# Interface substitutions in a minibinder against an MD-2-related lipid-recognition protein

The target was an MD-2-related lipid-recognition domain-containing protein from a viral metagenome.

Target sequence: MNILLILAAYLVDASVTDCSNGASLFKLSSMKFSPDPPVRGQNSTLSLSMNVPSVITGGTAKYSATYNFIPLAPTTEDLCGVVPSGCPIPVGELDTISTYPMDGSLRGSLTFQIEWKDLQDQQLLCVNVKTRL

Starting binder: GRYRLTLEQLAEIYAAFADGMPDPERAKENARFFKRWVDRNGSDRLATDEQQDAIVAILKANGYSEEAFREAVRRLQ

Predicted structure:
């Protein structure tokens, strides 16, 4: 068995990282961006699993993006509409799936960040996705 | 092709098309955000080929042609 064949399969096109630098209240246990690589004209999904250490009664989800070094205006949503339970968000395991359209005309690099904060502006979650279309 | 454009000129082109895009309020917000970024990062700096190509791609995603971009450049120069 040639061990080099195993190493070649290790290459991944998308990078999904925790950008919290330890500051986020929620603790991510998994992050997956699919399809990897993204397919232009098809939606992509970001699947997250995390531990919620205390009840969260509300907050915001902020989305920032850069396309080929062109920064796009951030958008902000009610956190309660992003999580499956709504608010209050209970203590324990939380799994989320988010969908992102990938327009068929896009080419090149896309970086986006998802940041959740509570009503007191405390960071709950930070995820960066870097990918190419 | 690519052109000799400052970042300010590139932002002007983007803003000029925003009103005619399918979601003009979102497009205007994006254009204003880019303009603010340009002001912070040096409006007289030349736009890179990647930045110009990115604006062309954004225009095409919103119903414009690359020819529309080329025409807008000619009007500035």
């Amino acid at each position: 068995m040639n061990i080099l064949l195993i190493l070649a399969a290790y290459l991944v096109d998308a990078s999904v990282t925790d950008c919290s630098n330890g500051a986020s209240l929620f603790k991510l246990s998994s992050m997956k961006f699919s399809p990897d690589p993204p397919v232009r004209g098809q939606n992509s999904t970001l699947s997250l699993s995390m531990n919620v250490p205390s009840v969260i009664t509300g907050g915001t989800a902020k989305y920032s993006a850069t396309y080929n070094f062109i920064p796009l205006a951030p958008t902000t949503e009610d956190l309660c509409g992003v999580v499956p339970s709504g608010c209050p968000i209970p203590v324990g395991e939380l799994d989320t799936i988010s969908t992102y359209p990938m327009d068929g005309s896009l080419r090149g690099s896309l970086t986006f960040q998802i940041e959740w904060k509570d009503l007191q502006d405390q960071q709950l979650l930070c995820v960066n996705v870097k990918t190419r279309l | 092709g690519r052109y000799r454009l400052t970042l300010e000129q590139l932002a002007e082109i983007y803003a000029a098309f925003a009103d005619g895009m399918p979601d003009p309020e979102r497009a205007k917000e994006n254009a204003r955000f880019f303009k603010r970024w340009v002001d912070r990062n040096g409006s007289d700096r030349l736009a890179t080929d990647e930045q110009q190509d990115a604006i062309v791609a954004i225009l095409k995603a919103n119903g414009y042609s690359e020819e529309a971009f080329r025409e807008a450049v000619r009007r500035l120069q």

All structures and binding outcomes below were computed, and none is an experimental measurement.

## Variant 1

With binder substitutions Phe33 to Gln and Ile55 to Met, the complex was predicted to form far less readily than with the starting design. In helix 2, Phe33 had lain against the target's loop from Pro71 to Pro74, while Ile55 in helix 3 had met target Ile70. The variant could not be placed reliably, perhaps because flexible side chains replaced well-shaped hydrophobic ones.

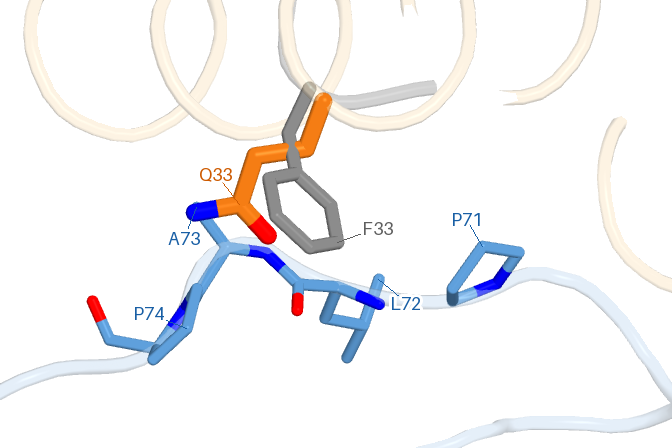
Phe33 to Gln overlaid on the earlier pose by target Pro71 to Pro74, with the old side chain gray, the new one orange and target residues blue. Only one of the repeated predictions is pictured each time, with dashes for its possible hydrogen bonds; some don't hold up in repeat predictions, and the text doesn't count them.

## Variant 2

Changing Glu50 to Gly and Lys60 to Tyr would probably compromise binding. Both helix 3 residues had been peripheral, Glu50 grazing target Asn68 and Phe69, and Lys60 grazing target Ser105. Such light contacts did not explain the drop or the uncertain binding mode. The starting design remained the current lead.

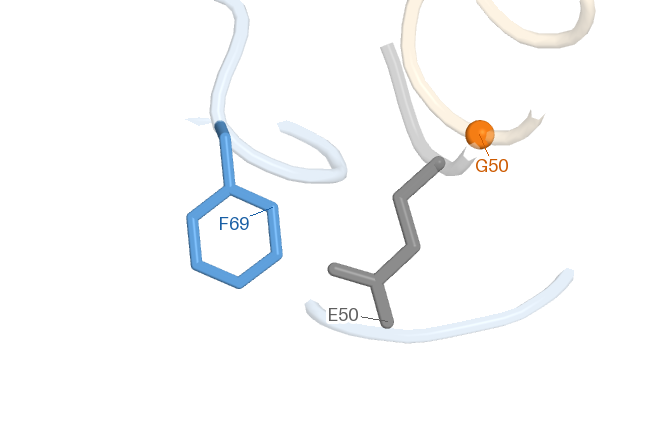
Glu50 to Gly beside target Phe69.

## Variant 3

Once Phe33 to Tyr and Ala54 to Gly were made, the modelled interaction was greatly strengthened. Tyr33 covered the same target loop as Phe33. Ala54 had rested against target Tyr67, Asn68 and Ile70, whereas Gly54 only brushed the last two. Removing the methyl group may have eased crowding, although neither substitution was tested alone. Both were carried forward in the current lead.

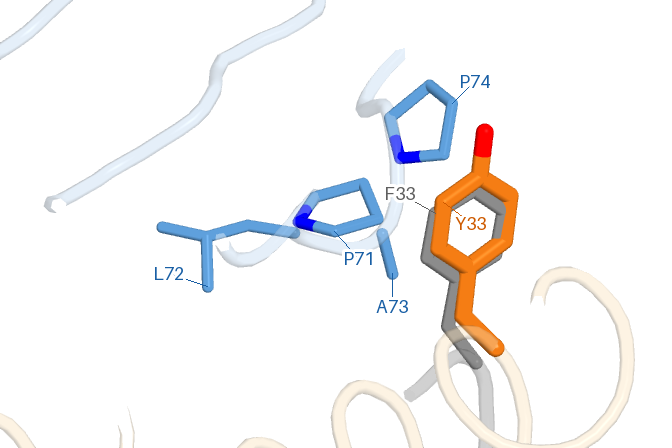
Phe33 to Tyr against target Pro71 to Pro74.

## Variant 4

With Asn30 to His and Tyr33 to Leu, the complex was expected to form much less readily, and no dependable pose emerged. Asn30, in helix 2, had contacted target Leu72 and hydrogen-bonded to the backbone of target Ala73. A bulkier histidine might not reproduce that geometry, and leucine lacked the flat face that tyrosine offered the loop's prolines.

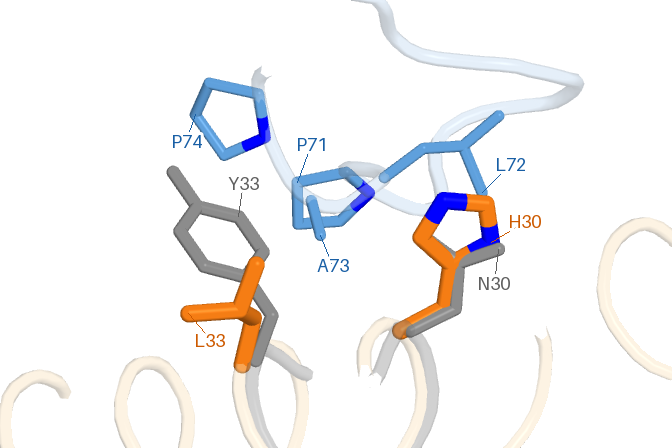
Tyr33 to Leu and Asn30 to His overlaid on the earlier pose by target Pro71 to Pro74.

## Variant 5

Changing Tyr33 to Leu and Ala57 to Lys would probably compromise binding severely. The binder's position became uncertain. Besides removing the ring, this variant put a long, charged side chain where Ala57 of helix 3 had sat against target Tyr67. A second loss with Leu33 suggested that hydrophobicity alone was insufficient there, though each partner substitution could have contributed.

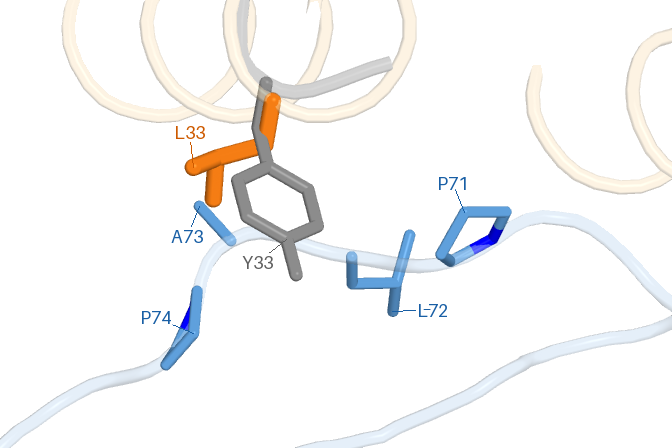
Tyr33 to Leu overlaid on the earlier pose by target Pro71 to Pro74.

## Variant 6

After Phe34 to Met and Gln51 to Asn, the predicted interaction was greatly weakened. Phe34, in helix 2, had spanned target Ile70 and Pro71, but methionine reached only Ile70. In helix 3, Gln51 had skimmed target Phe69 and Ile70; Asn51 packed against Ile70 and hydrogen-bonded to the backbone of target Asn68. Binder Ile58 also lost contact with Ile70. The new bond apparently could not offset the lost nonpolar packing.

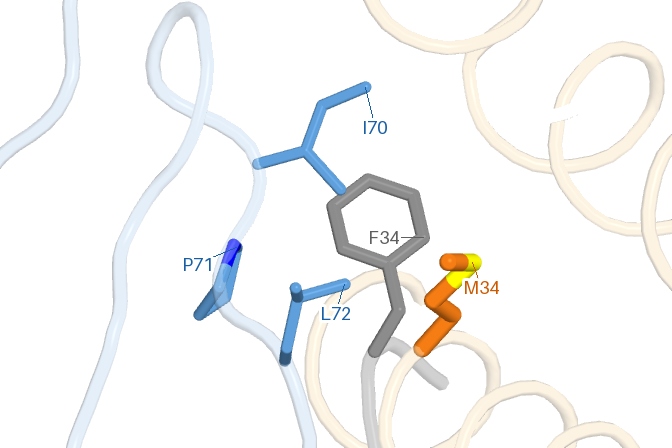
Phe34 to Met near target Ile70, Pro71 and Leu72.

## Variant 7

With Arg26 to Leu and Phe34 to Val, the complex was predicted to form far less readily, with no well-defined arrangement. Arg26, in helix 2, had both touched target Ala73 and hydrogen-bonded to its backbone, a bond that a leucine side chain cannot make. Valine was probably also too short to span target Ile70 and Pro71.

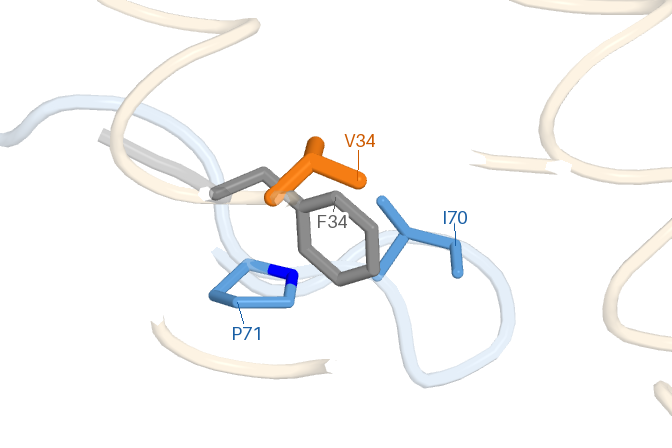
Phe34 to Val beside target Ile70 and Pro71.

## Variant 8

Changing Arg26 to Leu and Phe34 to Ile would probably impair binding greatly. Again the binder could not be positioned reliably. Isoleucine offered target Ile70 and Pro71 one more carbon than valine, without a rescue. Because both variants carried Leu26, the cost of losing the ring could not be separated from that of losing the arginine.

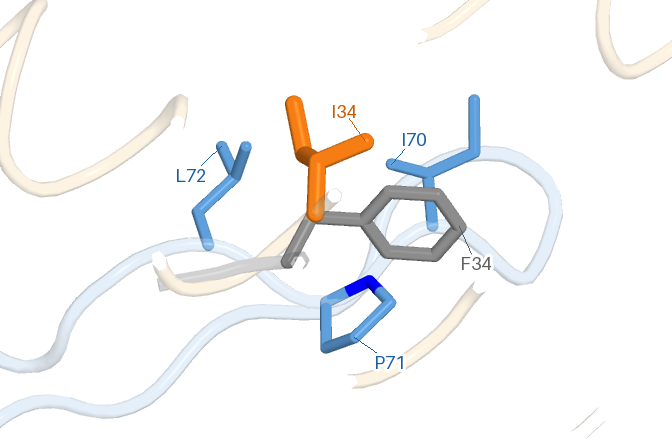
Phe34 to Ile near target Ile70, Pro71 and Leu72.

## Variant 9

Once Tyr33 to Glu and Ala61 to Pro were made, the modelled interaction was badly undermined. Glu33 still met target Leu72, Ala73 and Pro74 but missed Pro71, and binder Glu29 lost its contact with Ala73. Pro61 grazed target Ser105, as alanine had. A carboxylate was probably ill suited to the nonpolar loop, and proline may have disturbed helix 3.

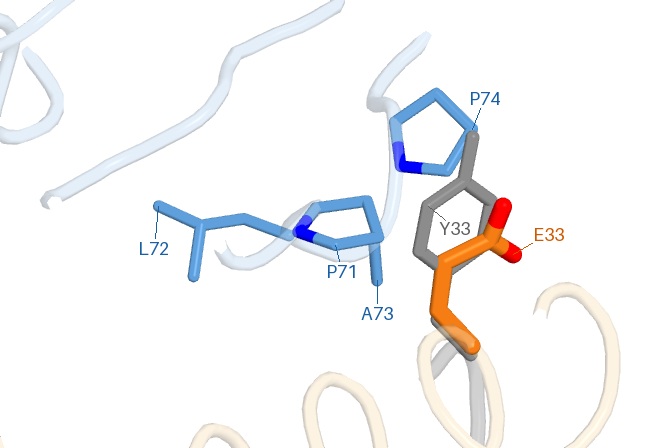
Tyr33 to Glu by target Pro71 to Pro74, with the old binder overlaid on the new pose.

## Variant 10

With Asn30 to Asp and Tyr33 to Phe, the complex was expected to form about as readily as with the current lead, which was retained. Asp30 preserved the contact with target Leu72 and the bond to the Ala73 backbone, while Phe33 covered the same loop as tyrosine. The hydroxyl therefore seemed dispensable. This pointed to Gly54 as the source of the gain in variant 3, unless Asp30 was masking a loss.

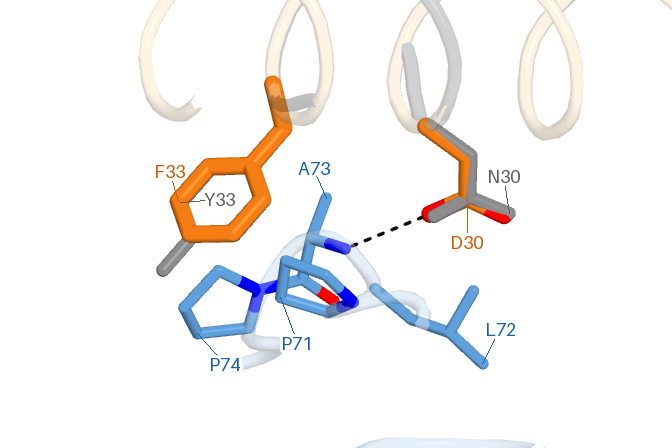
Tyr33 to Phe and Asn30 to Asp against target Pro71 to Pro74.

## Variant 11

Changing Tyr14 to Trp and Ala61 to Ile would probably improve binding. From helix 1, Tyr14 had only just reached target Ile70 and Leu72; the larger tryptophan packed against both. Ile61 exchanged a glancing touch on target Ser105 for packing against Asp103 and Leu106. Binder Glu50 gained a backbone hydrogen bond to target Asn68, while binder Ile58 lost contact with Ile70. Added hydrophobic coverage at either site plausibly helped, and both substitutions joined the current lead.

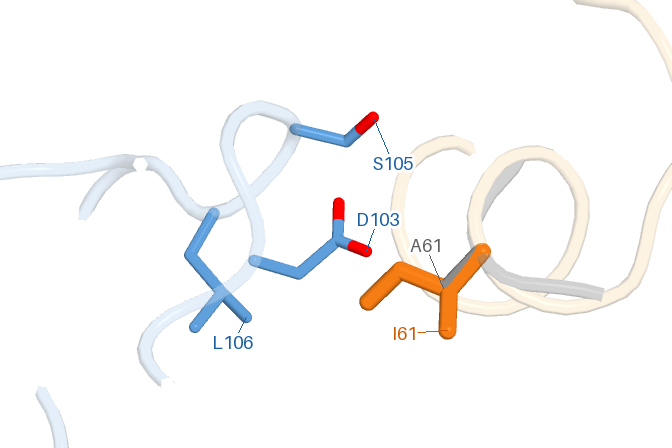
Ala61 to Ile by target Asp103, Ser105 and Leu106, with the old binder overlaid on the new pose.

## Variant 12

After Asn30 to Ala and Phe34 to Lys, the predicted interaction was severely weakened, and the pose was unresolved. Alanine's side chain could not hydrogen-bond to the backbone of target Ala73. Lysine brought a charge to where the ring had met target Ile70 and Pro71. Either could have accounted for the loss.

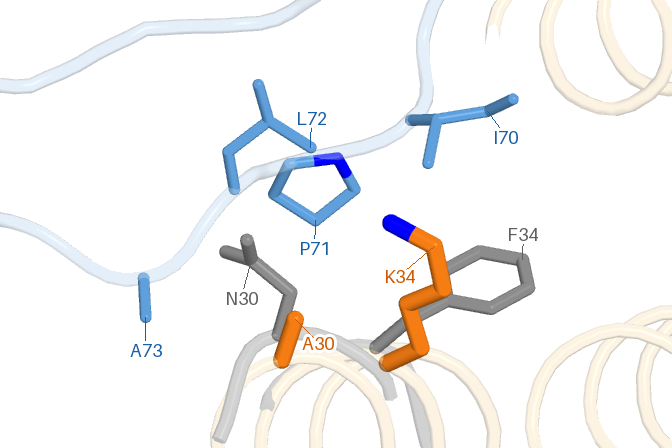
Phe34 to Lys and Asn30 to Ala overlaid on the earlier pose by target Ile70 to Ala73.

## Variant 13

With Gly54 to Leu and Ile55 to Val, the complex was predicted to form much less readily and lacked a trustworthy pose. Gly54 had lain just within reach of target Tyr67, Asn68 and Ile70, so leucine may have collided with them. Valine also shortened the side chain that had met Ile70.

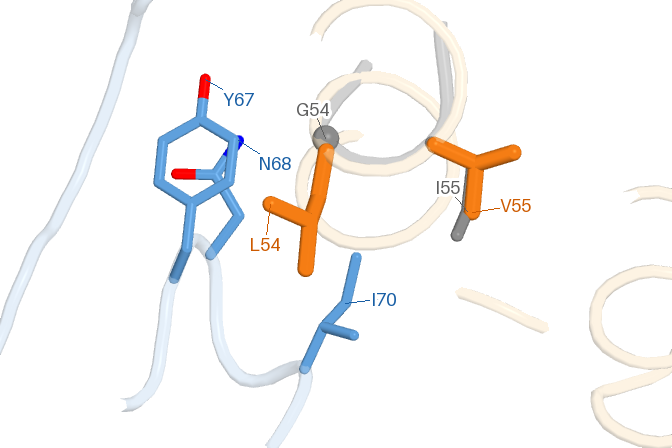
Gly54 to Leu and Ile55 to Val overlaid on the earlier pose by target Tyr67, Asn68 and Ile70.

## Variant 14

Changing Gln51 to Ile and Asp53 to Arg would probably compromise binding heavily. Gln51 had brushed target Asn68, Phe69 and Ile70; Ile51 packed against Ile70, as binder Ile58 now did too. Asp53, in helix 3, had grazed Asn68, but arginine found no stable partner. Meanwhile, binder Phe34 lost target Pro71 and binder Glu50 lost its bond to Asn68. Those losses seemed to outweigh the extra packing.

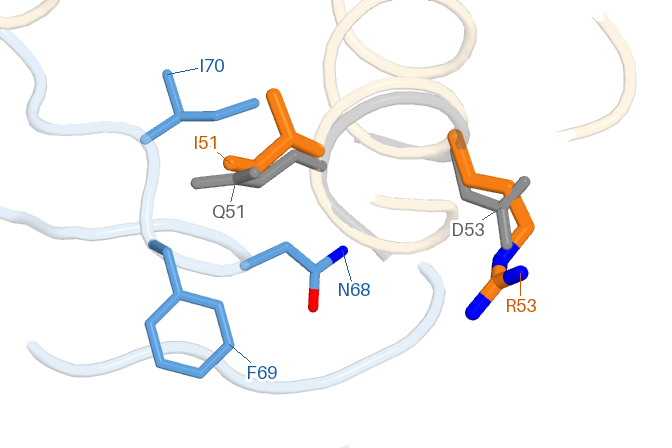
Gln51 to Ile and Asp53 to Arg near target Asn68, Phe69 and Ile70.

## Variant 15

Once Arg26 to Tyr and Glu50 to Lys were made, the computed interaction was greatly undermined. Tyr26 lost the bond to target Ala73, merely skimming it and Thr75. In the current lead, Glu50 bonded to target Asn68, packed against it and Phe69, and formed a salt bridge with target Arg132. Lys50 kept only the Phe69 contact, and its charge was likely unwelcome near Arg132. Binder Gln51 gained packing on target Ile70, evidently too little to compensate.

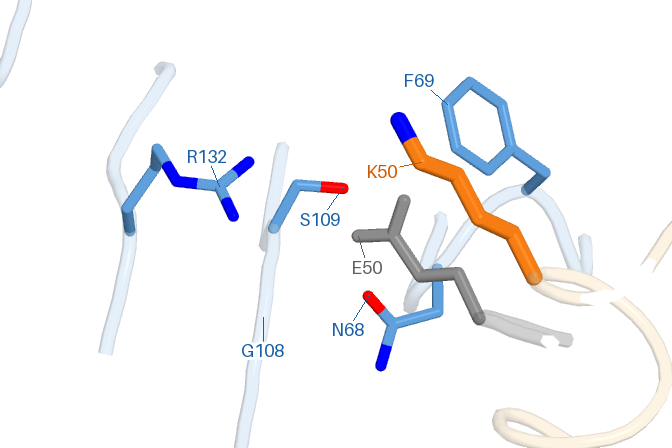
Glu50 to Lys near target Asn68, Phe69 and Arg132.

## Variant 16

With Phe34 to Ile and Glu50 to Gly, the complex was expected to form far less readily. Ile34 held target Ile70 but lost Pro71. Gly50 kept the backbone hydrogen bond to target Asn68, which needs no side chain, but gave up the packing and salt bridge. Binder Gln51 gained packing on Ile70 while binder Trp14 lost it. The backbone bond apparently could not stand in for the missing side-chain contacts.

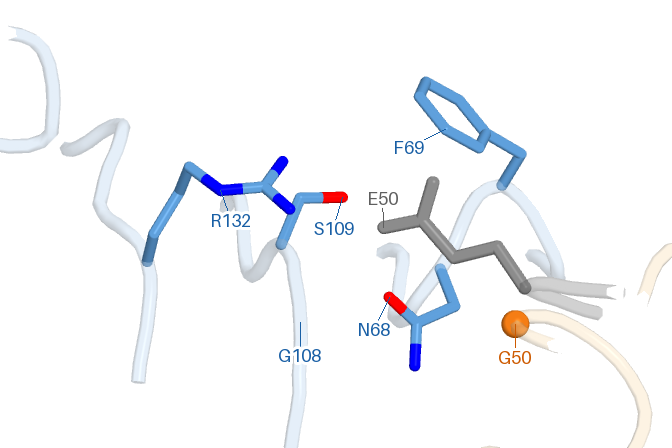
Glu50 to Gly near target Asn68, Phe69 and Arg132.

## Variant 17

Changing Phe34 to Tyr and Lys60 to Val would probably compromise binding. Tyr34 preserved contact with target Ile70 and Pro71, while Val60 lost lysine's light touch on target Ser105. Binder Ile61 shifted from target Asp103 to Ser105, binder Ile58 gained Ile70, and binder Glu50 lost its bond to target Asn68. Helix 3 may have settled differently, but the contacts did not single out either substitution.

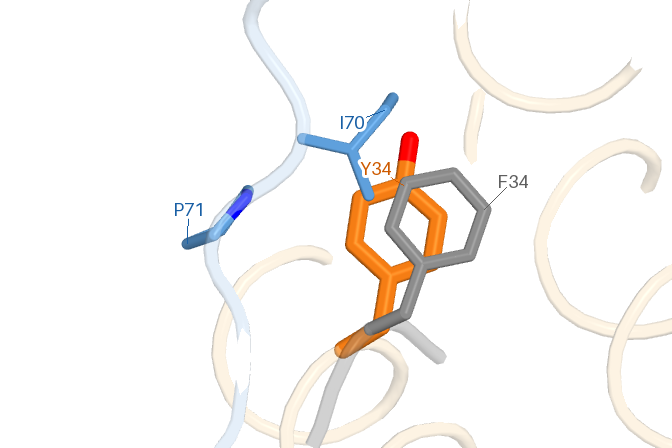
Phe34 to Tyr against target Ile70 and Pro71.

## What the predictions favored

Variant 11 was the best design, carrying Tyr14 to Trp, Phe33 to Tyr, Ala54 to Gly and Ala61 to Ile. Its interface was confidently modelled, and its predicted binding was far better than that of the starting design.

Final binder: GRYRLTLEQLAEIWAAFADGMPDPERAKENARYFKRWVDRNGSDRLATDEQQDGIVAILKINGYSEEAFREAVRRLQ

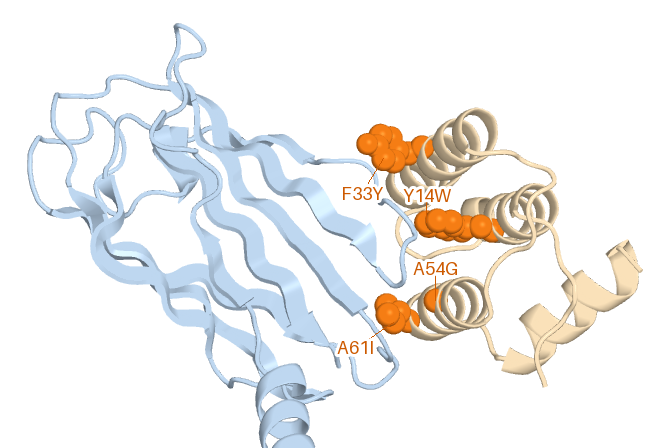
The final complex, with the target pale blue, the binder pale orange and side chains that differ from the start as orange spheres.

Since substitutions came in pairs, preferences at single positions remained inferences. The predictions favored aromatic cover for the target's nonpolar loop from Ile70 to Pro74: Tyr or Phe at binder position 33, Phe at 34 and Trp at 14, supported by Ile55 and the untested Trp37. The backbone of target Ala73 was best served by binder Arg26 and by Asn or Asp at 30.

Along binder helix 3, the models favored Glu50 opposite target Arg132, small residues at 54 and 57 beside target Tyr67, and Ile61 against target Leu106, with the untested Ile58 also meeting Tyr67. They disfavored nonaromatic residues at 33 and 34, bulk at 54, and removing or reversing the charge at 50. Extra packing on target Ile70 brought no predicted benefit when contacts with Pro71 or Asn68 were lost.